# Around one lysine: a nanobody against ribosome-binding factor A

The most distinctive feature of this site was a single lysine on a target helix, which the binder surrounded with aromatic rings, a polar side chain and an acid. The target was ribosome-binding factor A from Flavobacteriales, possibly one domain of it; in bacteria this protein helps the small ribosomal subunit mature. Every structure and every outcome below was computed, not measured, so whether any of these designs really binds is unknown.

Target sequence: MDSQRQKKVSTLIKKDIGVIIDSFLRNRVFKGVLVSVTKVKTTSDLSQSKVFLSVFPSGKTTELLSFLVKNKFEIKRKFISLVRGQLRVMPEINFLIDDSLDYIEKIENVIKNGGENPIKK

Starting nanobody: EVQLVESGGGLVQAGGSLRLSCAASGFTIGSYDTYWYRQAPGKEREWVAAIFSSGGTYYADSVKGRFTISRDNSKNTVYLQMNSLKPEDTAVYYCNVFRIVGPQPVDEYWGQGTQVTVSS

Numbering ran sequentially along each chain, not by an antibody scheme.

## The lysine end and its surroundings

That lysine was the target's K70. In the starting model, binder Y35, Y37 and F98 lay against it, N96 hydrogen-bonded to it, and E108 formed a salt bridge with it. Further along, binder I100 sat on the target's L65, S66 and V69, while D33 hydrogen-bonded to S66. At the other end, W47, F52, S54 and Y58 covered the target's V29, F30 and E63. This design was the first incumbent.

## CDR1 and CDR2, beside K70 and F30

The first variant was Y35K, in CDR1. Y35 had rested its ring on the target's K70. Versus the incumbent, Y35K was predicted to bind far worse, and no reliable pose emerged. The likely reason is charge: a lysine here would face another lysine.

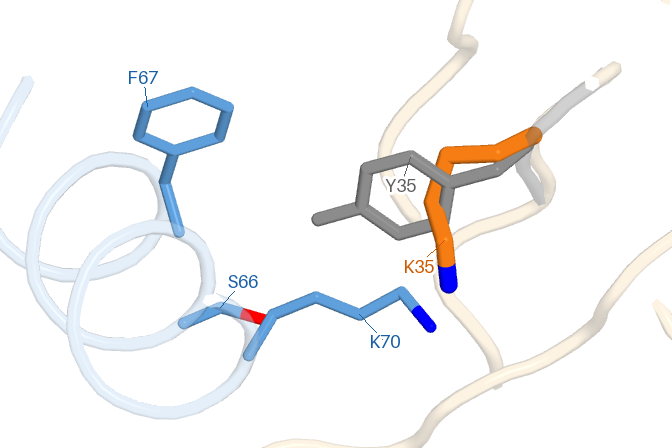
Y35K laid onto the earlier design's pose, old side chain gray, new one orange, and target residues S66, F67 and K70 blue. In every panel, a dashed line is a polar contact in that particular model; the text goes by what most predictions agree on, which may be fewer bonds.

Next came F52N/Q104N. F52, in CDR2, had packed against the target's F30 and E63; Q104, in CDR3, had only grazed N94. With F52N/Q104N, the modelled binder appeared to hold the target much less tightly, again without a trustworthy pose. Swapping a large aromatic ring for a small polar group probably hurt, but this pair could not separate the two mutations.

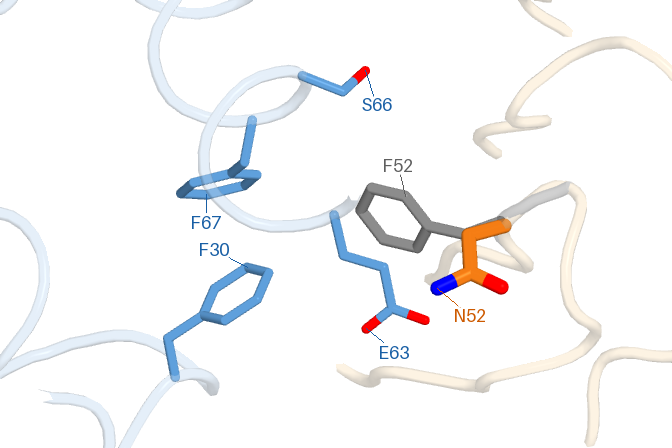
F52N laid onto the earlier design's pose, with target residues F30, E63, S66 and F67.

## CDR3 along V69 and K70

F98N changed a CDR3 phenylalanine that had covered the target's V69 and K70. Scoring of F98N against the target placed its predicted binding far below the incumbent's, with no dependable pose. Asparagine is smaller and polar, so it probably could not replace the ring's greasy surface.

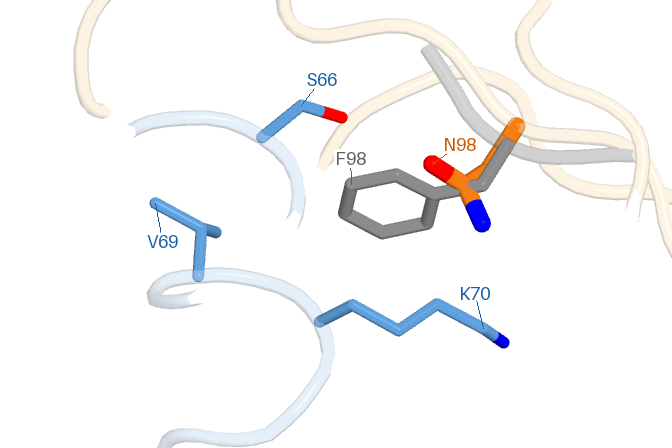
F98N laid onto the earlier design's pose, with target residues S66, V69 and K70.

F98L tested the same position, and the same contacts with V69 and K70, using a side chain that stayed hydrophobic. The short version for F98L: much worse predicted binding, and once more no settled pose. Leucine kept the greasy character but lost the aromatic ring, which suggests that hydrophobicity alone was not enough.

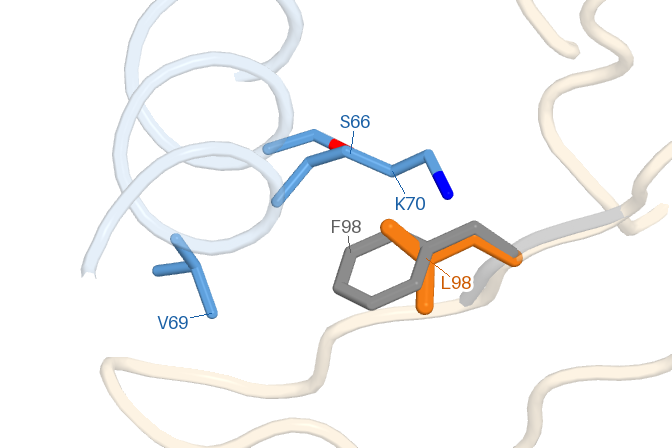
F98L laid onto the earlier design's pose, with target residues S66, V69 and K70.

I100G removed a CDR3 side chain that had filled the space over the target's L65, S66 and V69. Versus the incumbent, I100G was predicted to bind worse, and its pose was not reliable. Glycine has no side chain to offer a hydrophobic patch, which probably explains the loss.

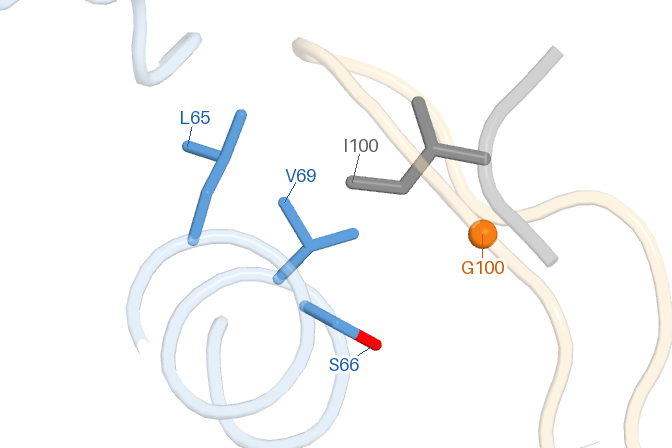
Close-up of I100G, with target residues L65, S66 and V69.

## Between F30 and S66

F52T returned to the CDR2 phenylalanine lying on the target's F30 and E63, this time alone. With F52T, the binder appeared to bind far less tightly in the prediction, and no confident placement was found. Threonine is small and has no ring, so it probably covered too little of F30.

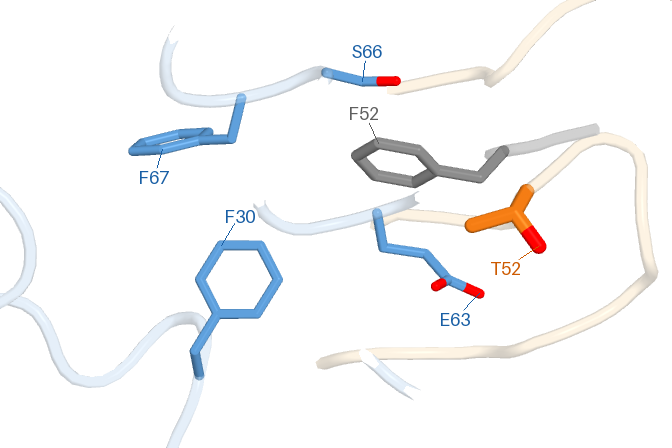
Close-up of F52T, with target residues F30, E63, S66 and F67.

D33L replaced the CDR1 aspartate that had hydrogen-bonded to the target's S66. Scoring of D33L placed its predicted binding far below the incumbent's, without a credible pose. Leucine's side chain cannot form hydrogen bonds, so S66 probably lost its polar partner.

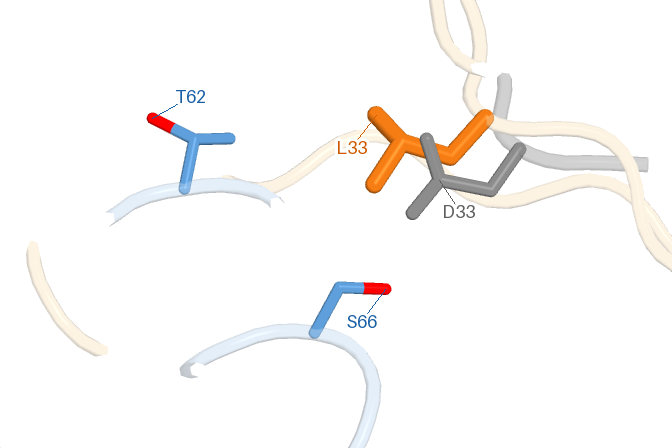
Close-up of D33L, with target residues T62 and S66.

## The tip and start of CDR3

P103G changed a CDR3 proline that had made no lasting contact with the target. The short version for P103G: likely better binding, by prediction, so it became the incumbent and was carried forward. The new glycine only brushed the target's L65 and V69. Since glycine is smaller and more flexible than proline, the loop may have settled more easily, though such light contacts do not prove it.

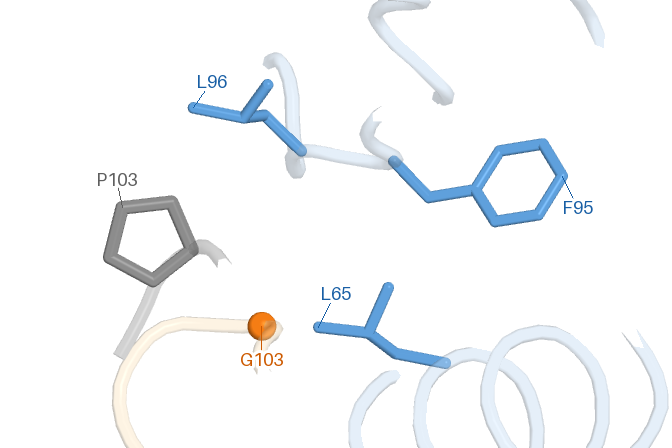
Close-up of P103G, with target residues L65, F95 and L96.

N96I, made on that P103G background, replaced the CDR3 asparagine hydrogen-bonded to the target's K70. Versus the incumbent, N96I was predicted to bind worse. The isoleucine merely grazed K70, while binder W47 and F52 both gained packing on the target's F67. Those gains evidently did not make up for the change; the lost hydrogen bond is the likely reason.

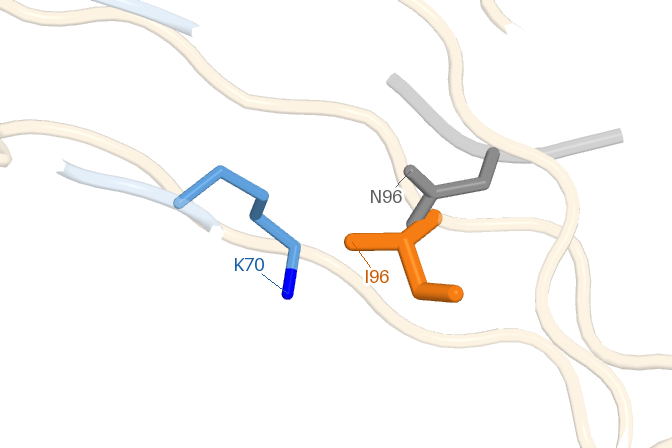
Close-up of N96I, with target residue K70.

## CDR2 around F30 and E63

F52Y/P105R paired two loops. F52 still lay on the target's F30 and E63, and P105, in CDR3, rested on V69. With F52Y/P105R, the binder appeared to bind much less tightly in the model, and no pose could be trusted. Arginine brings a positive charge to a spot beside hydrophobic V69 and near K70, a plausible problem, but the pair alone could not assign blame.

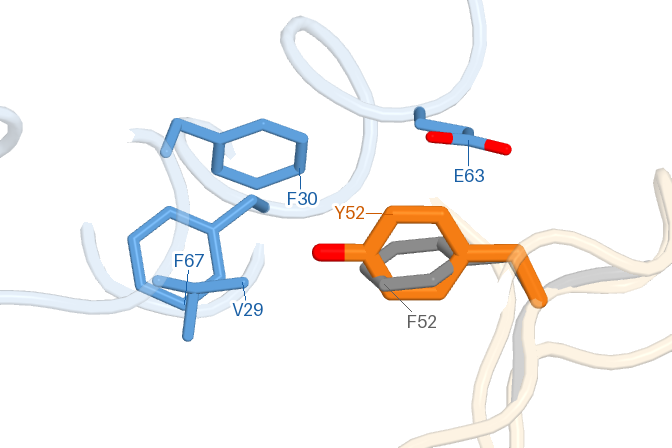
F52Y laid onto the earlier design's pose, with target residues V29, F30, E63 and F67.

G56R added a long, charged side chain in CDR2, where glycine had just touched the target's E63. Scoring of G56R placed its predicted binding below the incumbent's. The arginine formed a salt bridge with E63 and a hydrogen bond to the backbone of the target's G59, yet binder Y58 lost its hydrogen bond to K60 and its packing on E63. The added bulk probably disturbed its neighbour.

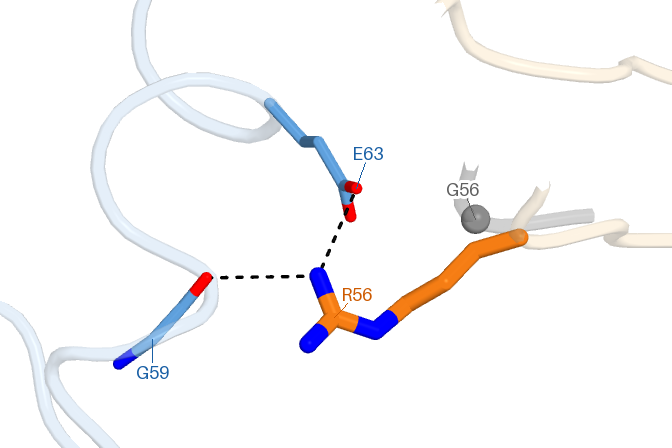
Close-up of G56R, with target residues G59 and E63.

Y58D altered that neighbour directly. Y58 had packed on the target's V29, F30 and E63 and hydrogen-bonded to K60 and E63. The short version for Y58D: much worse predicted binding, with no reliable pose. Aspartate is short and has no ring, so it probably could not span the same surface.

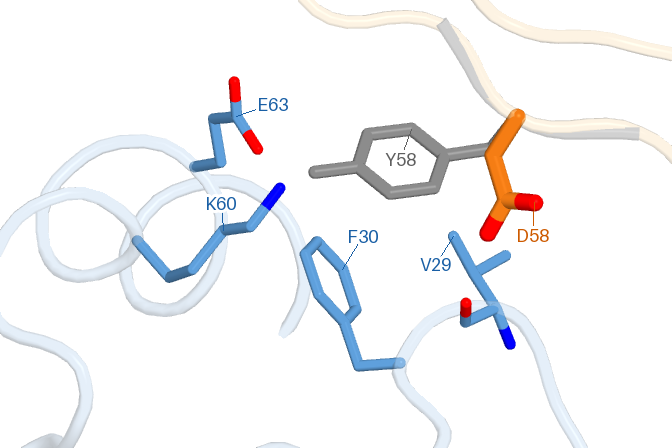
Y58D laid onto the earlier design's pose, with target residues V29, F30, K60 and E63.

F52Y was then tried alone, at the ring resting on the target's F30 and E63. Versus the incumbent, F52Y was predicted to bind worse. Tyrosine kept packing on both residues, so the contacts do not explain the result; the added hydroxyl, the only chemical difference, may have suited this greasy spot poorly. The drop was smaller than for F52Y/P105R, which hints that P105R did further harm there.

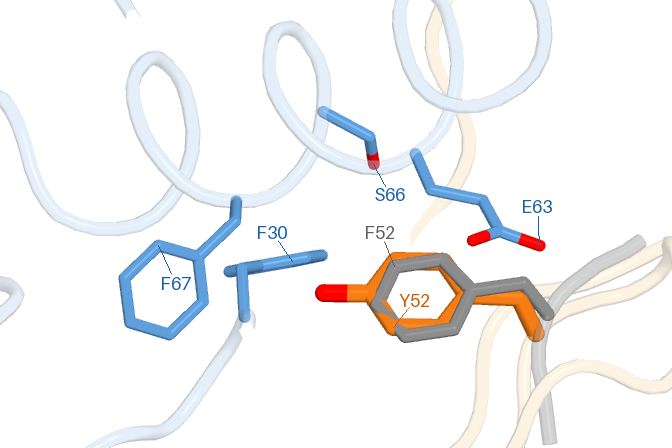
Close-up of F52Y, with target residues F30, E63, S66 and F67.

## Both loops again, from V69 to E63

G103L/Q104Y enlarged two adjacent CDR3 residues. G103 had brushed the target's L65 and V69, and Q104 had brushed V69 and N94. With G103L/Q104Y, the binder appeared to bind less tightly, by prediction. L103 now only skimmed the target's L96, and Y104 found no lasting contact. The extra bulk seemingly bought no useful packing, though the two mutations were not separated.

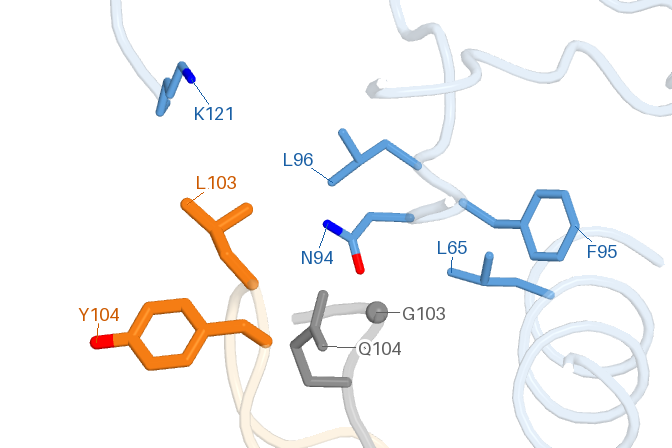
Close-up of G103L/Q104Y, with target residues L65, N94, F95, L96 and K121.

F52I put a branched aliphatic side chain where the phenylalanine had covered the target's F30 and E63. Scoring of F52I placed its predicted binding far below the incumbent's, with no dependable pose. Isoleucine is hydrophobic but not aromatic, so the flat ring itself probably mattered.

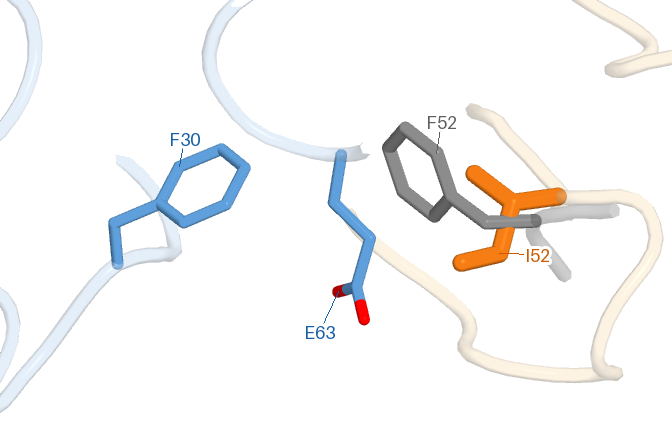
Close-up of F52I, with target residues F30 and E63.

G56L tried an uncharged side chain at the glycine that had just touched the target's E63. The short version for G56L: much worse predicted binding. L56 did pack on the target's F30 and E63, and F52 gained F67, but Y58 lost its hydrogen bonds to K60 and E63 and its packing on E63. As with G56R, crowding is the likely reason.

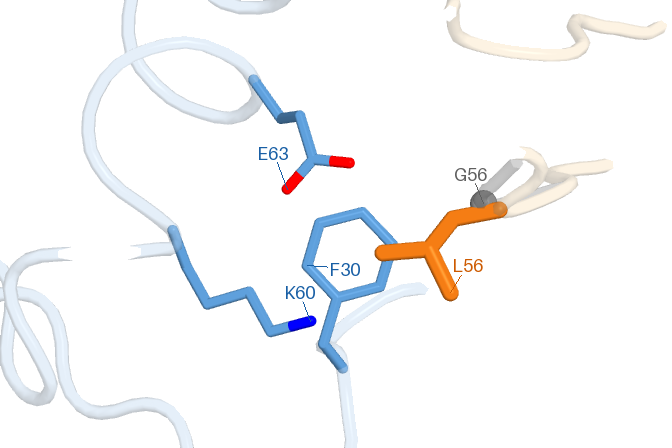
G56L with the old binder laid onto the new pose, and target residues F30, K60 and E63.

F98L was repeated on the P103G background, where F98 still covered the target's V69 and K70. Versus the incumbent, F98L was predicted to bind worse. Leucine kept K70 but lost V69, and I100 lost its packing on L65, while F52 gained S66. The smaller, ringless side chain probably covered the helix less well.

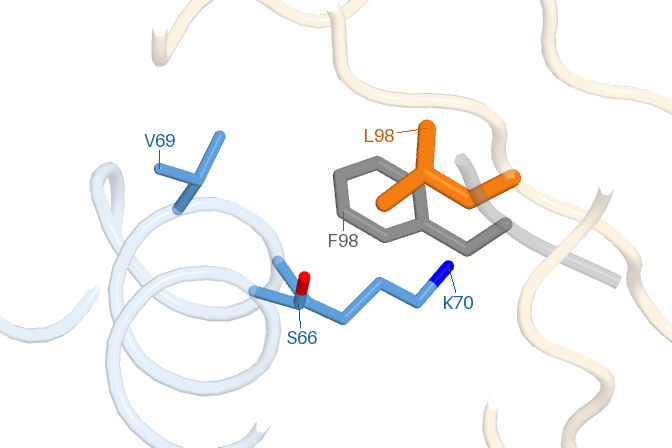
Close-up of F98L, with target residues S66, V69 and K70.

## Position 58 and the end of CDR3

Y58E/E108D changed two loops together. Y58 had packed on the target's V29, F30 and E63, with hydrogen bonds to K60 and E63; E108 had held a salt bridge with K70. With Y58E/E108D, the binder appeared to bind the target more tightly in the prediction, and both mutations were carried forward. The pose shifted. E58 kept V29 and F30 and hydrogen-bonded to the backbone of F30, while D108 preserved the salt bridge. Elsewhere, W47 and F52 gained F67, and binder K64 hydrogen-bonded to the backbone of the target's R28. Glutamate's longer reach may explain the contrast with Y58D, but the pair leaves each mutation's share unknown.

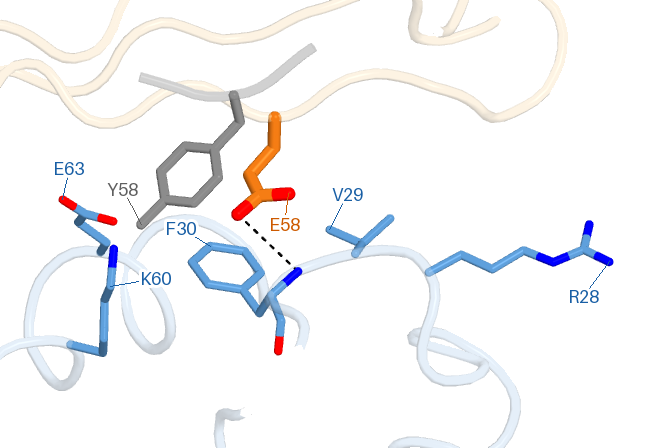
Close-up of Y58E, with target residues R28, V29, F30, K60 and E63.

## The complex as a whole

The overall best was the start plus P103G/Y58E/E108D, with predicted binding far better than the starting design's. Its modelled interface carried only moderate confidence. It also included salt bridges from binder D61 to the target's R28 and from E44 to R77.

Final nanobody: EVQLVESGGGLVQAGGSLRLSCAASGFTIGSYDTYWYRQAPGKEREWVAAIFSSGGTEYADSVKGRFTISRDNSKNTVYLQMNSLKPEDTAVYYCNVFRIVGGQPVDDYWGQGTQVTVSS

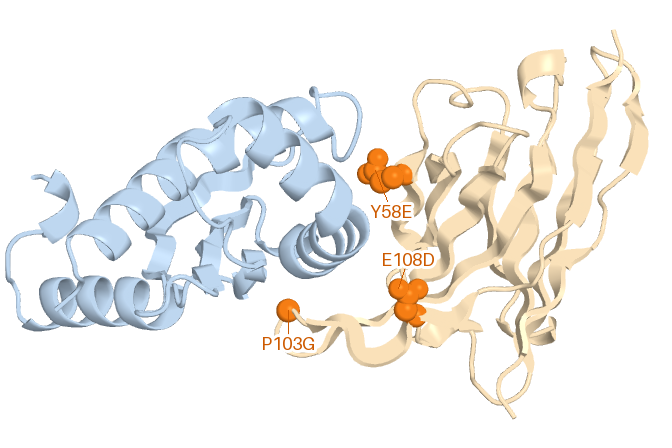
The whole final complex, target pale blue and binder pale orange, with side chains that differ from the start as orange spheres.

## What this site asks of a binder

The predictions favored surrounding the target's K70 with complementary chemistry: aromatic rings at 35 and 98, a hydrogen-bonding asparagine at 96, and an acid at 108. A lysine at 35 was strongly disfavored, and neither asparagine nor leucine replaced F98. Beside K70, I100 supplied hydrophobic bulk over L65, S66 and V69, and D33 gave S66 a polar partner.

Over F30 and E63, position 52 favored phenylalanine: the small or aliphatic replacements fared far worse, and even tyrosine fell short. Position 56 favored glycine, since both larger side chains disturbed Y58 despite making contacts of their own. At 58, aspartate did badly, while glutamate appeared only in a winning pair, so its own value remains open. At 103, glycine was favored over proline; leucine there failed only alongside Q104Y. Arginine at 105 looked unhelpful, though it was tested only with F52Y.

The broader lesson is to weigh a new contact against what its neighbours lose: G56R gained a salt bridge and was still predicted to bind worse.